Side-chain swaps in a nanobody directed at a DUF2199 protein

The starting design was a 119-residue nanobody modelled against a DUF2199 domain-containing protein from Alphaproteobacteria. Its CDR2 lay along an acidic helix, while CDR3 covered the helix's hydrophobic residues and the neighboring strand and loops.

Target sequence: MADTFYCAICGQEHEGLSRDRGFTLPDEVWALPEAERDGQARFNDDLCQWGERYFIRCILPVPLKGLDDYFGWGAWAEVEAEVFERYLELYDEDGRDEPPVPGKLANRLEPYPGVTLGTRVLIQFQDPGERPTLTLLETDKSRLAQDQRDGIDAARHHEILEICGADS

Starting nanobody: QVQLVESGGGLVQPGGSLRLSCAASGFTFSDYNMYWVRQAPGKGPEWLSHMSLLGLYIKYTDSVKGRFTISRDNAKNTLYLQMNSLKPDDTAVYYCVARYFLDPGNYYWGQGTQVTVSS

The predicted pose of the binder on its target:
Amino acid sequence: MADTFYCAICGQEHEGLSRDRGFTLPDEVWALPEAERDGQARFNDDLCQWGERYFIRCILPVPLKGLDDYFGWGAWAEVEAEVFERYLELYDEDGRDEPPVPGKLANRLEPYPGVTLGTRVLIQFQDPGERPTLTLLETDKSRLAQDQRDGIDAARHHEILEICGADS
Amino acid sequence: QVQLVESGGGLVQPGGSLRLSCAASGFTFSDYNMYWVRQAPGKGPEWLSHMSLLGLYIKYTDSVKGRFTISRDNAKNTLYLQMNSLKPDDTAVYYCVARYFLDPGNYYWGQGTQVTVSS
Repeated sequence: MADTFYCAICGQEHEGLSRDRGFTLPDEVWALPEAERDGQARFNDDLCQWGERYFIRCILPVPLKGLDDYFGWGAWAEVEAEVFERYLELYDEDGRDEPPVPGKLANRLEPYPGVTLGTRVLIQFQDPGERPTLTLLETDKSRLAQDQRDGIDAARHHEILEICGADS
Repeated sequence: QVQLVESGGGLVQPGGSLRLSCAASGFTFSDYNMYWVRQAPGKGPEWLSHMSLLGLYIKYTDSVKGRFTISRDNAKNTLYLQMNSLKPDDTAVYYCVARYFLDPGNYYWGQGTQVTVSS
């Protein structure tokens, strides 16, 4: 059971899971009927292969202004086979010294205008106990990129929660 | 179930060569990282070499680099280790080891094949 808090902006209570939003699978894989998904894709909580396409579960952090914390999108990135195998090579090793590698966001983040699916990202590998992190390109002018660079205040945080449906 | 059977071991003189084979069955071979590991008497296991699922990453430990070559034939479900310029220090039991990409905490081991390098 999650804790709730009262939001002065909308006058409603929200669940205590307000600092993250996760996706079970890449959107294109999730869109398959369940039987076809299980027959066409192979996956666990962190890894997905669908034909010749490869995906890694990552965190896309959006800083919370005024706090030492972030709103975390538990999102998938589509990667080339070489990146996928490199991640497997590092699975039990510290990946923080690896240079960032390219990928594409594999989930639609509902609060953001336009289509985030396919947006270019940089992937930073981490310690074995941590998922890789996603960063949008410095040249990306989208609202998502602005939020990630600048952080979000309480009003924007609340707006995100309302659009995502906040509770699970 | 996962079965790994090594062969090609034996007695060889220093400077000689051997080719080890590992026949795999009971799983989709192309979904596994494949490893060669050896264990000399009274010592811990030494992870010598491995090859990733698609073969995009191939690694060797320093003690065998330049002398040993790992390869795999996914059509034959077979892993190989070509061992050249063998030294008495290479005497050990050699194991084929497999790791499924979706369960990277689990390793499956063969029964091993003895390699003895002696005059």

All structures and binding outcomes were computed predictions, not measurements. Residues are numbered sequentially along each chain, not by an antibody scheme.

Binder S52 and the backbone of L53, L54 and L56 hydrogen-bonded to target E85, while binder H50 and K59 engaged target E89. Binder F101 rested against target F84 and L88, and binder D31 formed a salt bridge with target R42. Each variant was made from, and compared with, the best design so far, called the reference.

The first variant swapped L to N at position 54, G to R at 55 and Y to E at 57. Binder L54 had packed against target Y54 and E85, G55 had grazed E85, and Y57 had covered E82, E85, R86 and E89. The swaps left the nanobody a far weaker predicted binder, with no reliable pose. Lost packing and a new carboxylate among the target's glutamates were plausible causes.

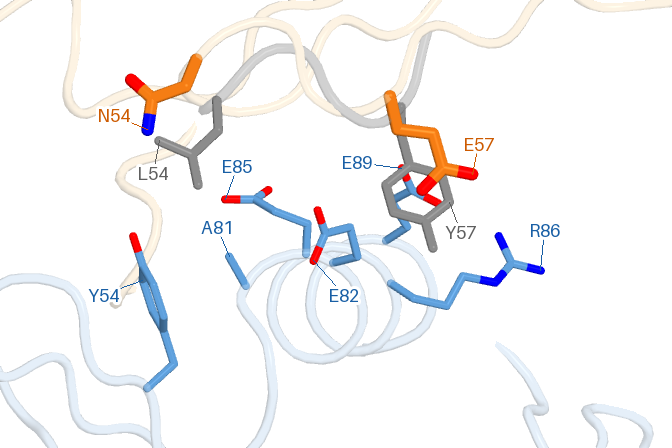
Y to E at 57 and L to N at 54 near target Y54, E82, E85 and E89, with old side chains gray, new ones orange and target residues blue. Only one of the repeated predictions is pictured each time, with dashes for its possible hydrogen bonds; some don't hold up in repeat predictions, and the text doesn't count them.

The next variant combined S to G at position 52, G to H at 55 and F to S at 101. S52 and G55 had bordered target E85, and F101 had touched target Q49, F84 and L88. The modelled interaction was greatly weakened, and the binder could not be placed with confidence. Removing both a hydrogen-bonding hydroxyl and an aromatic ring may have undermined both loops.

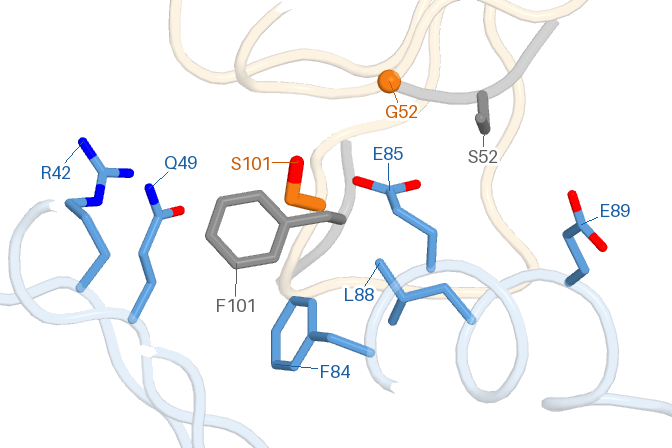
F to S at 101 and S to G at 52, with target Q49, F84, E85 and L88.

L to Y at position 56, Y to K at 57 and L to Y at 102 replaced two helix contacts and a leucine lying against target R42, F43, N44 and L47. Predicted affinity sank far below the reference. No dependable pose emerged, possibly because the tyrosines were too bulky or lysine could not replace the ring at 57.

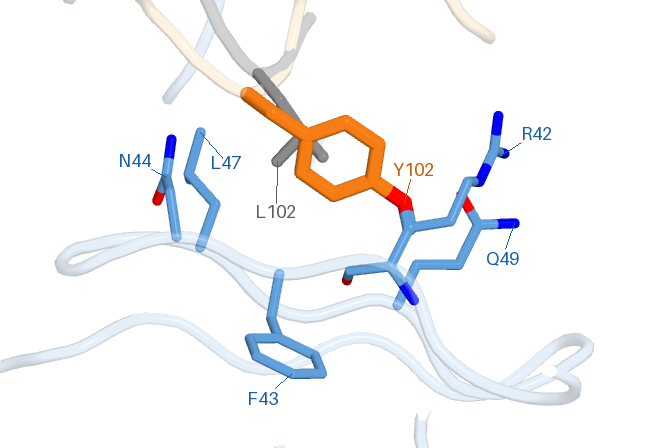
L to Y at 102, with target R42, F43, N44 and L47.

Another variant carried L to F at position 54, L to W at 56 and P to I at 104. The leucines had together covered target Y54, A81, E82 and E85, and the proline had met target Y91. The computed grip loosened sharply, leaving the pose uncertain. Large rings may have crowded the backbone that held target E85.

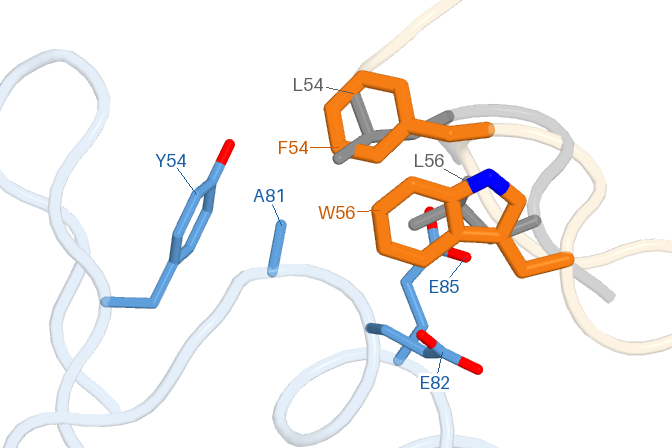
L to W at 56 and L to F at 54, with target Y54, A81, E82 and E85.

S to I at position 52, L to I at 54 and F to W at 101 altered two partners of target E85 and the ring on target F84. Placed in the reference, they shifted predicted binding unfavorably. W101 additionally reached target R42 and L47, but target E85 lost its hydrogen bonds from binder positions 52 and 53, and I54 missed target Y54. The added packing apparently did not repay these losses.

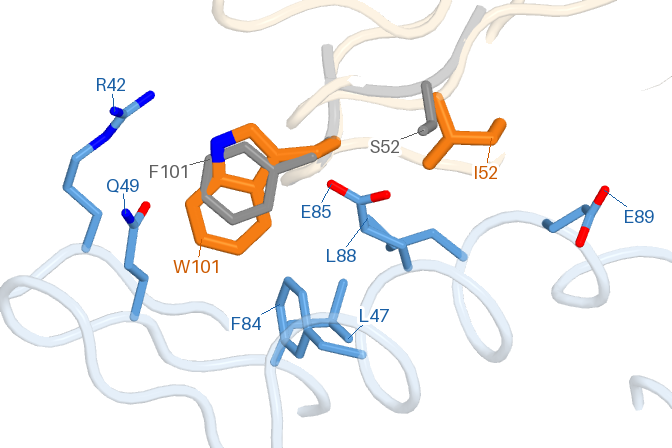
F to W at 101 and S to I at 52, with target R42, L47, F84 and E85.

D to Y at position 31, S to Y at 52 and Y to Q at 57 changed residues that had bonded to target R42, E85 and the E82 backbone, respectively. The result was predicted to be a much weaker binder. With no trustworthy pose, the lost salt bridge could not be separated from possible crowding at 52 or reduced packing at 57.

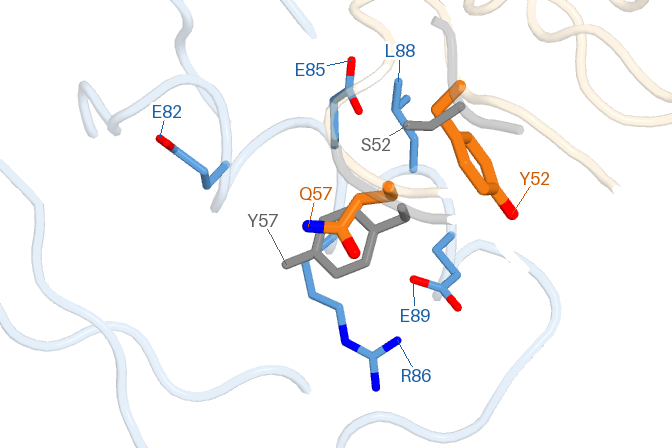
Y to Q at 57 and S to Y at 52, with target E82, E85, R86 and E89.

A single swap, H to R at position 50, replaced a ring that had packed against and hydrogen-bonded to target E89. The predicted interaction was severely weakened. Yet R50 formed salt bridges with target E89 and E93, binder R99 gained one with target D92, and the only loss elsewhere was between binder L56 and target A81. These contacts did not explain so large a drop.

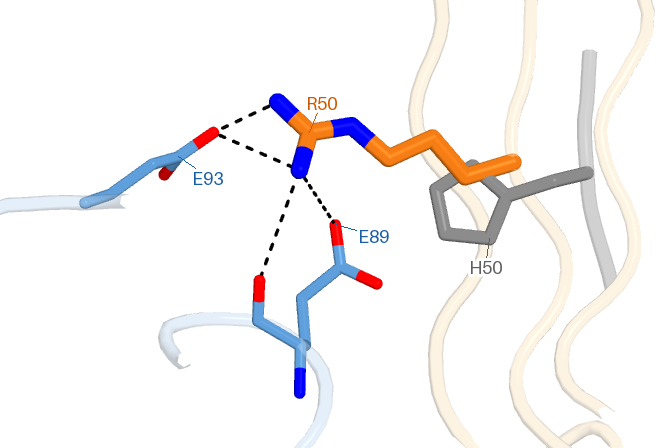
H to R at 50, with target E89 and E93.

F to L at position 101 exchanged the ring on target Q49, F84 and L88 for a smaller hydrophobic group. Expected affinity fell below the reference. L101 retained only target F84, and binder L102 stopped packing against target N44, suggesting that leucine filled this patch less completely.

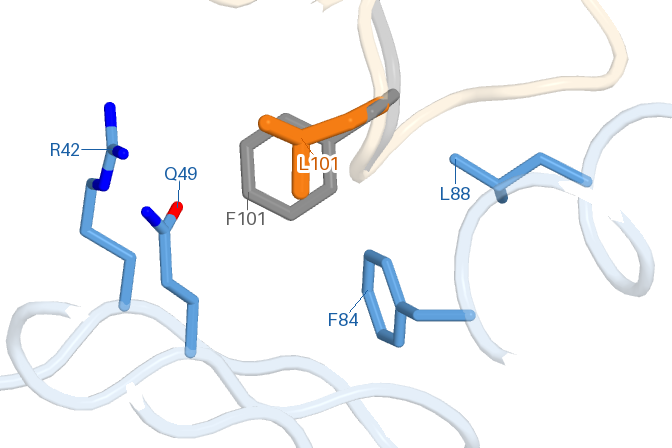
F to L at 101, with target Q49, F84 and L88.

H to G at position 50, S to K at 52 and Y to F at 57 changed side chains that had hydrogen-bonded to target E89, E85 and the E82 backbone. The modelled grip loosened greatly, and no pose was convincing. An added positive charge apparently could not stand in for those bonds, even beside an acidic helix.

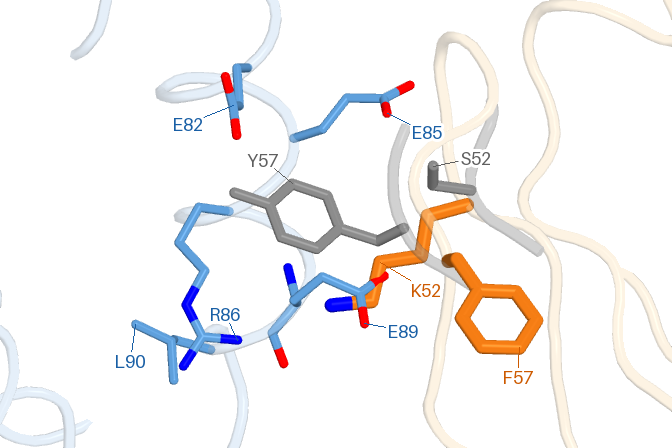
Y to F at 57 and S to K at 52, laid onto the reference pose, with target E82, E85, R86 and E89.

N to F at position 33, L to Y at 53 and P to L at 104 came next. N33 had only brushed target E89, L53 had bonded to target E85 through its backbone, and P104 had touched target Y91. Together they shifted predicted binding favorably, and all three were carried forward. F33 met target L88, and L104 kept the Y91 contact. Y53 retained the backbone bond, hydrogen-bonded to target Q49 and packed against F84, E85 and L88. Its ring and hydroxyl seemed suited to this mixed surface, although no swap was isolated.

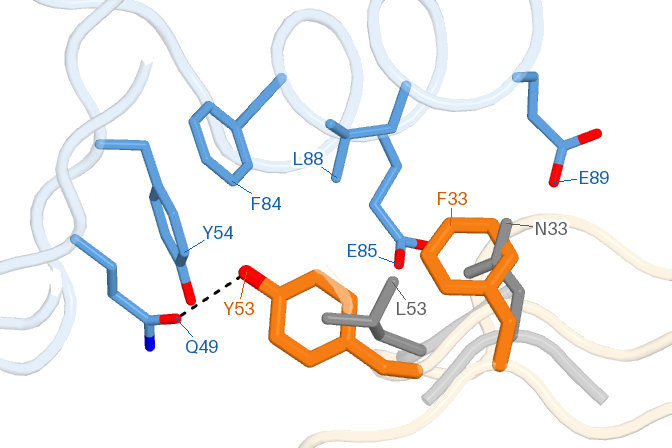
L to Y at 53 and N to F at 33, with target Q49, F84, E85 and L88.

The new reference received L to D at position 56, R to L at 99 and L to F at 104. L56 had lain on target A81, E82 and E85, R99 had grazed target L88, and L104 had touched target Y91. This left a far weaker predicted binder without a credible pose. Repulsion between D56 and the target's glutamates probably contributed.

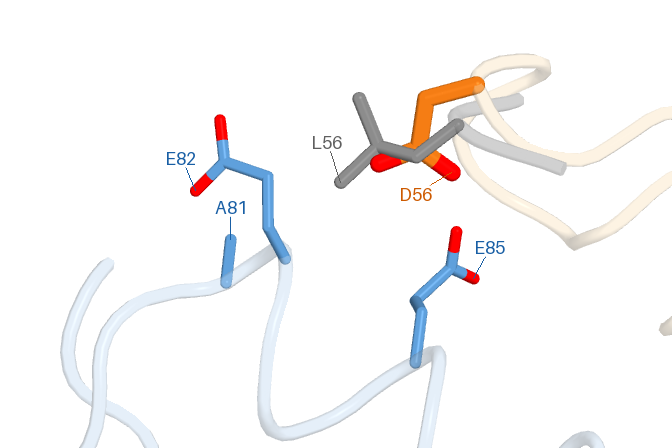
L to D at 56, laid onto the reference pose, with target A81, E82 and E85.

Y to F at position 57 removed the hydroxyl from a ring lying across target E85, R86 and E89. The computed interaction was essentially preserved, and the reference kept tyrosine. F57 made the same contacts, suggesting that the ring mattered more than its hydroxyl.

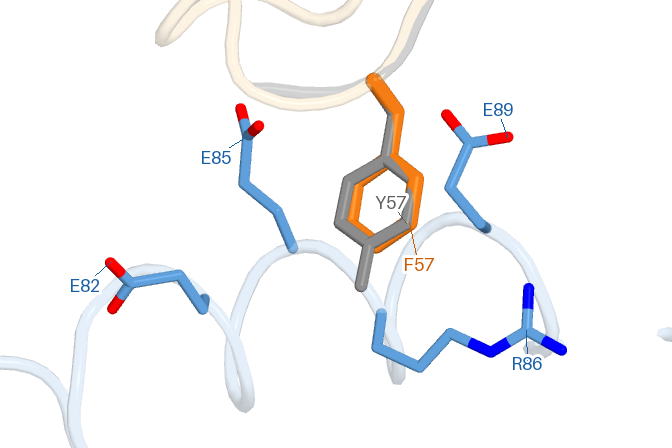
Y to F at 57, with target E82, E85, R86 and E89.

F to I at position 33 replaced the ring touching target L88. Predicted affinity rose above the reference, and this variant took its place. I33 made no persistent target contact, while binder R99 gained a salt bridge with target D92 and binder F101 lost target L88. The benefit was probably indirect, perhaps because a smaller side chain let its neighbors settle. The same bridge had appeared in less favorable variants, so it was no guarantee of improvement.

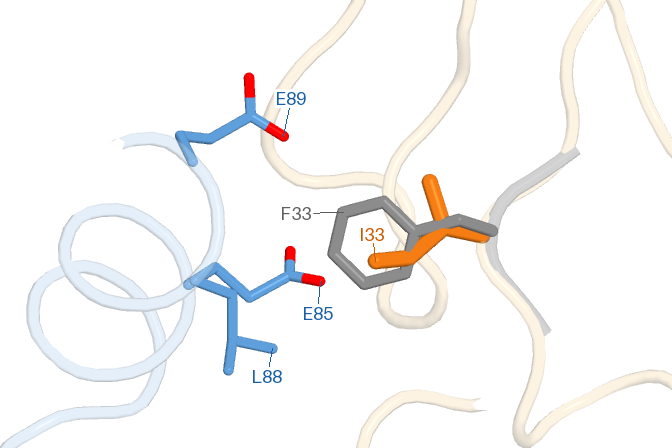
F to I at 33, with target E85, L88 and E89.

S to I at position 52, R to S at 99 and F to Y at 101 changed the partners of target E85 and D92 and the ring against target R42, Q49 and F84. The predicted grip loosened markedly. Y101 hydrogen-bonded to target Q49, but I52 offered only packing, S99 lost the salt bridge, and binder Y53 let go of target F84 and E85. As in the earlier I52 variant, disrupted bonding around target E85 was a likely factor.

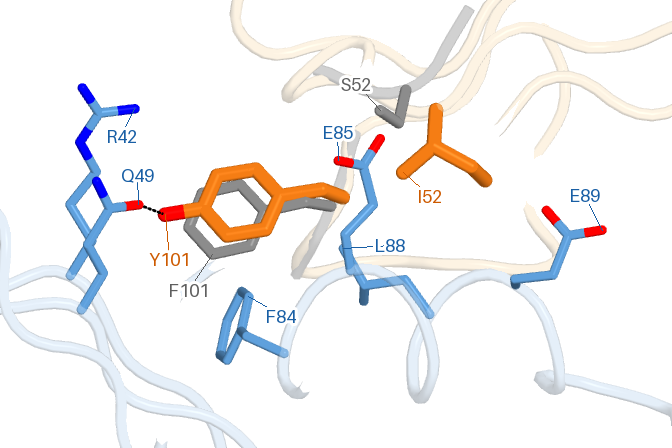
F to Y at 101 and S to I at 52, with target Q49, F84, E85 and L88.

S to F at position 52, L to G at 56 and L to P at 104 affected two contacts with target E85 and a leucine now touching target L88 and Y91. They shifted computed binding very unfavorably, and the pose was unresolved. Bulk at 52 and flexibility at 56 may have distorted CDR2.

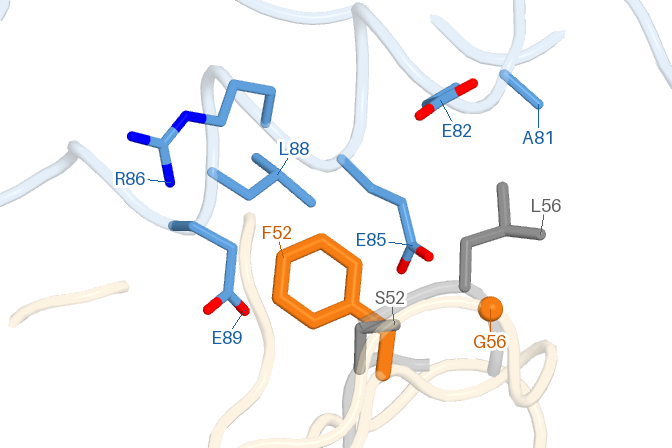
S to F at 52 and L to G at 56, laid onto the reference pose, with target A81, E82, E85 and E89.

F to E at position 101 put a carboxylate where the ring had met target R42, Q49 and F84. It left the nanobody a much weaker binder in the prediction. E101 formed a salt bridge with target R42 but lost the packing, suggesting that this partly hydrophobic site needed a ring more than a matching charge.

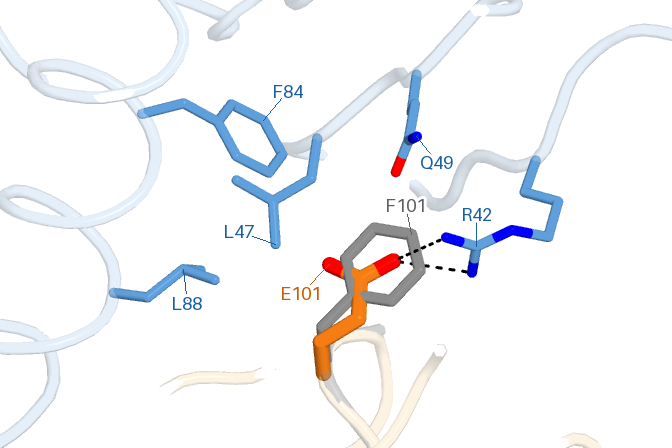
F to E at 101, with target R42, Q49, F84 and L88.

D to N at position 31, G to K at 105 and Y to F at 107 changed the partner of target R42 and two residues that had skimmed target Y91 and D92. The modelled interaction was weakened. N31 and F107 had no stable contacts, and K105 remained peripheral. Loss of the salt bridge to target R42 was the simplest explanation, though it was not tested alone.

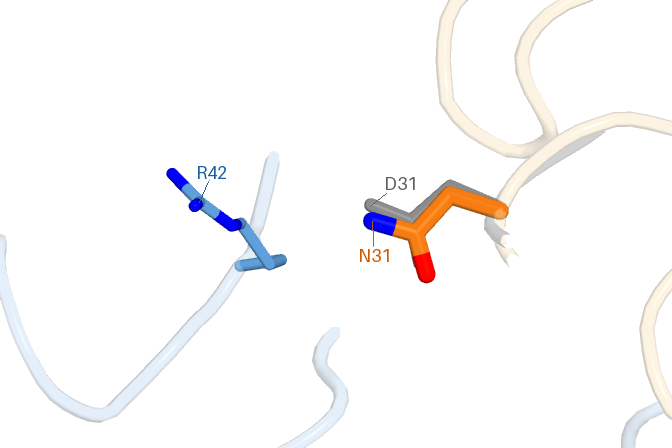
D to N at 31, with target R42.

H to N at position 50, Y to R at 53 and L to F at 104 were also combined. H50 had held target E89, Y53 had spanned target Q49, F84, E85 and L88, and L104 had touched target L88 and Y91. Expected affinity sank far below the reference. N50 scarcely reached target E89, and F104 traded target L88 for L47. R53 paired with target E85 but sat near the like charge of target R42, while binder S52 and L54 lost their bonds to E85. The new salt bridge may have displaced a better arrangement.

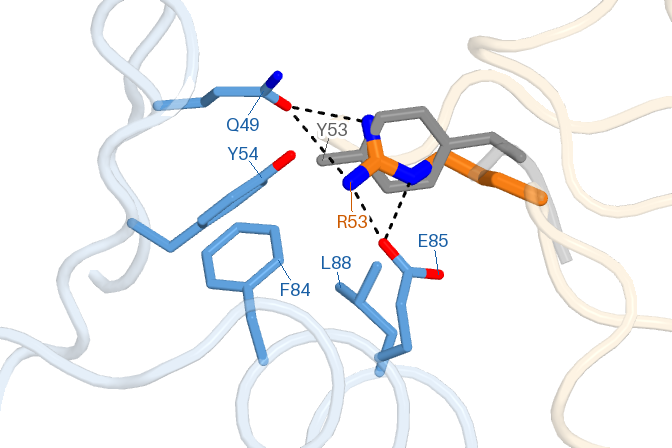
Y to R at 53, with target Q49, F84, E85 and L88.

The best design overall carried N to I at position 33, L to Y at 53 and P to L at 104. It had a confidently modelled interface and was predicted to bind far better than the start.

Final nanobody: QVQLVESGGGLVQPGGSLRLSCAASGFTFSDYIMYWVRQAPGKGPEWLSHMSYLGLYIKYTDSVKGRFTISRDNAKNTLYLQMNSLKPDDTAVYYCVARYFLDLGNYYWGQGTQVTVSS

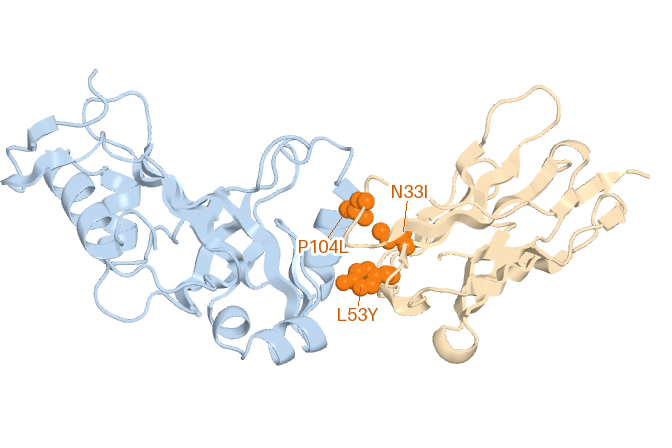
The final complex, with the target pale blue, the binder pale orange and side chains that differ from the start as orange spheres.

The predictions favored a binder that held target E85 with a small hydroxyl side chain at 52 and the backbone of 53, 54 and 56, keeping leucines at the latter two. Binder H50 and K59 met target E89, and either tyrosine or phenylalanine served at 57. Around target F84, L88 and Y91, the favored combination was F101, Y53 and L104, with isoleucine preferred to phenylalanine at 33. Binder L102 covered target R42, F43 and L47, while binder D31 and R99 paired with target R42 and D92.

The single swaps argued against arginine at 50 and against leucine or glutamate at 101. Less directly, the combined swaps argued against bulk at 52, large rings at 54 and 56, acidic side chains facing the helix, and losing the charge at 31. Overall, the predictions favored close packing and intact hydrogen bonds over new salt bridges gained at their expense.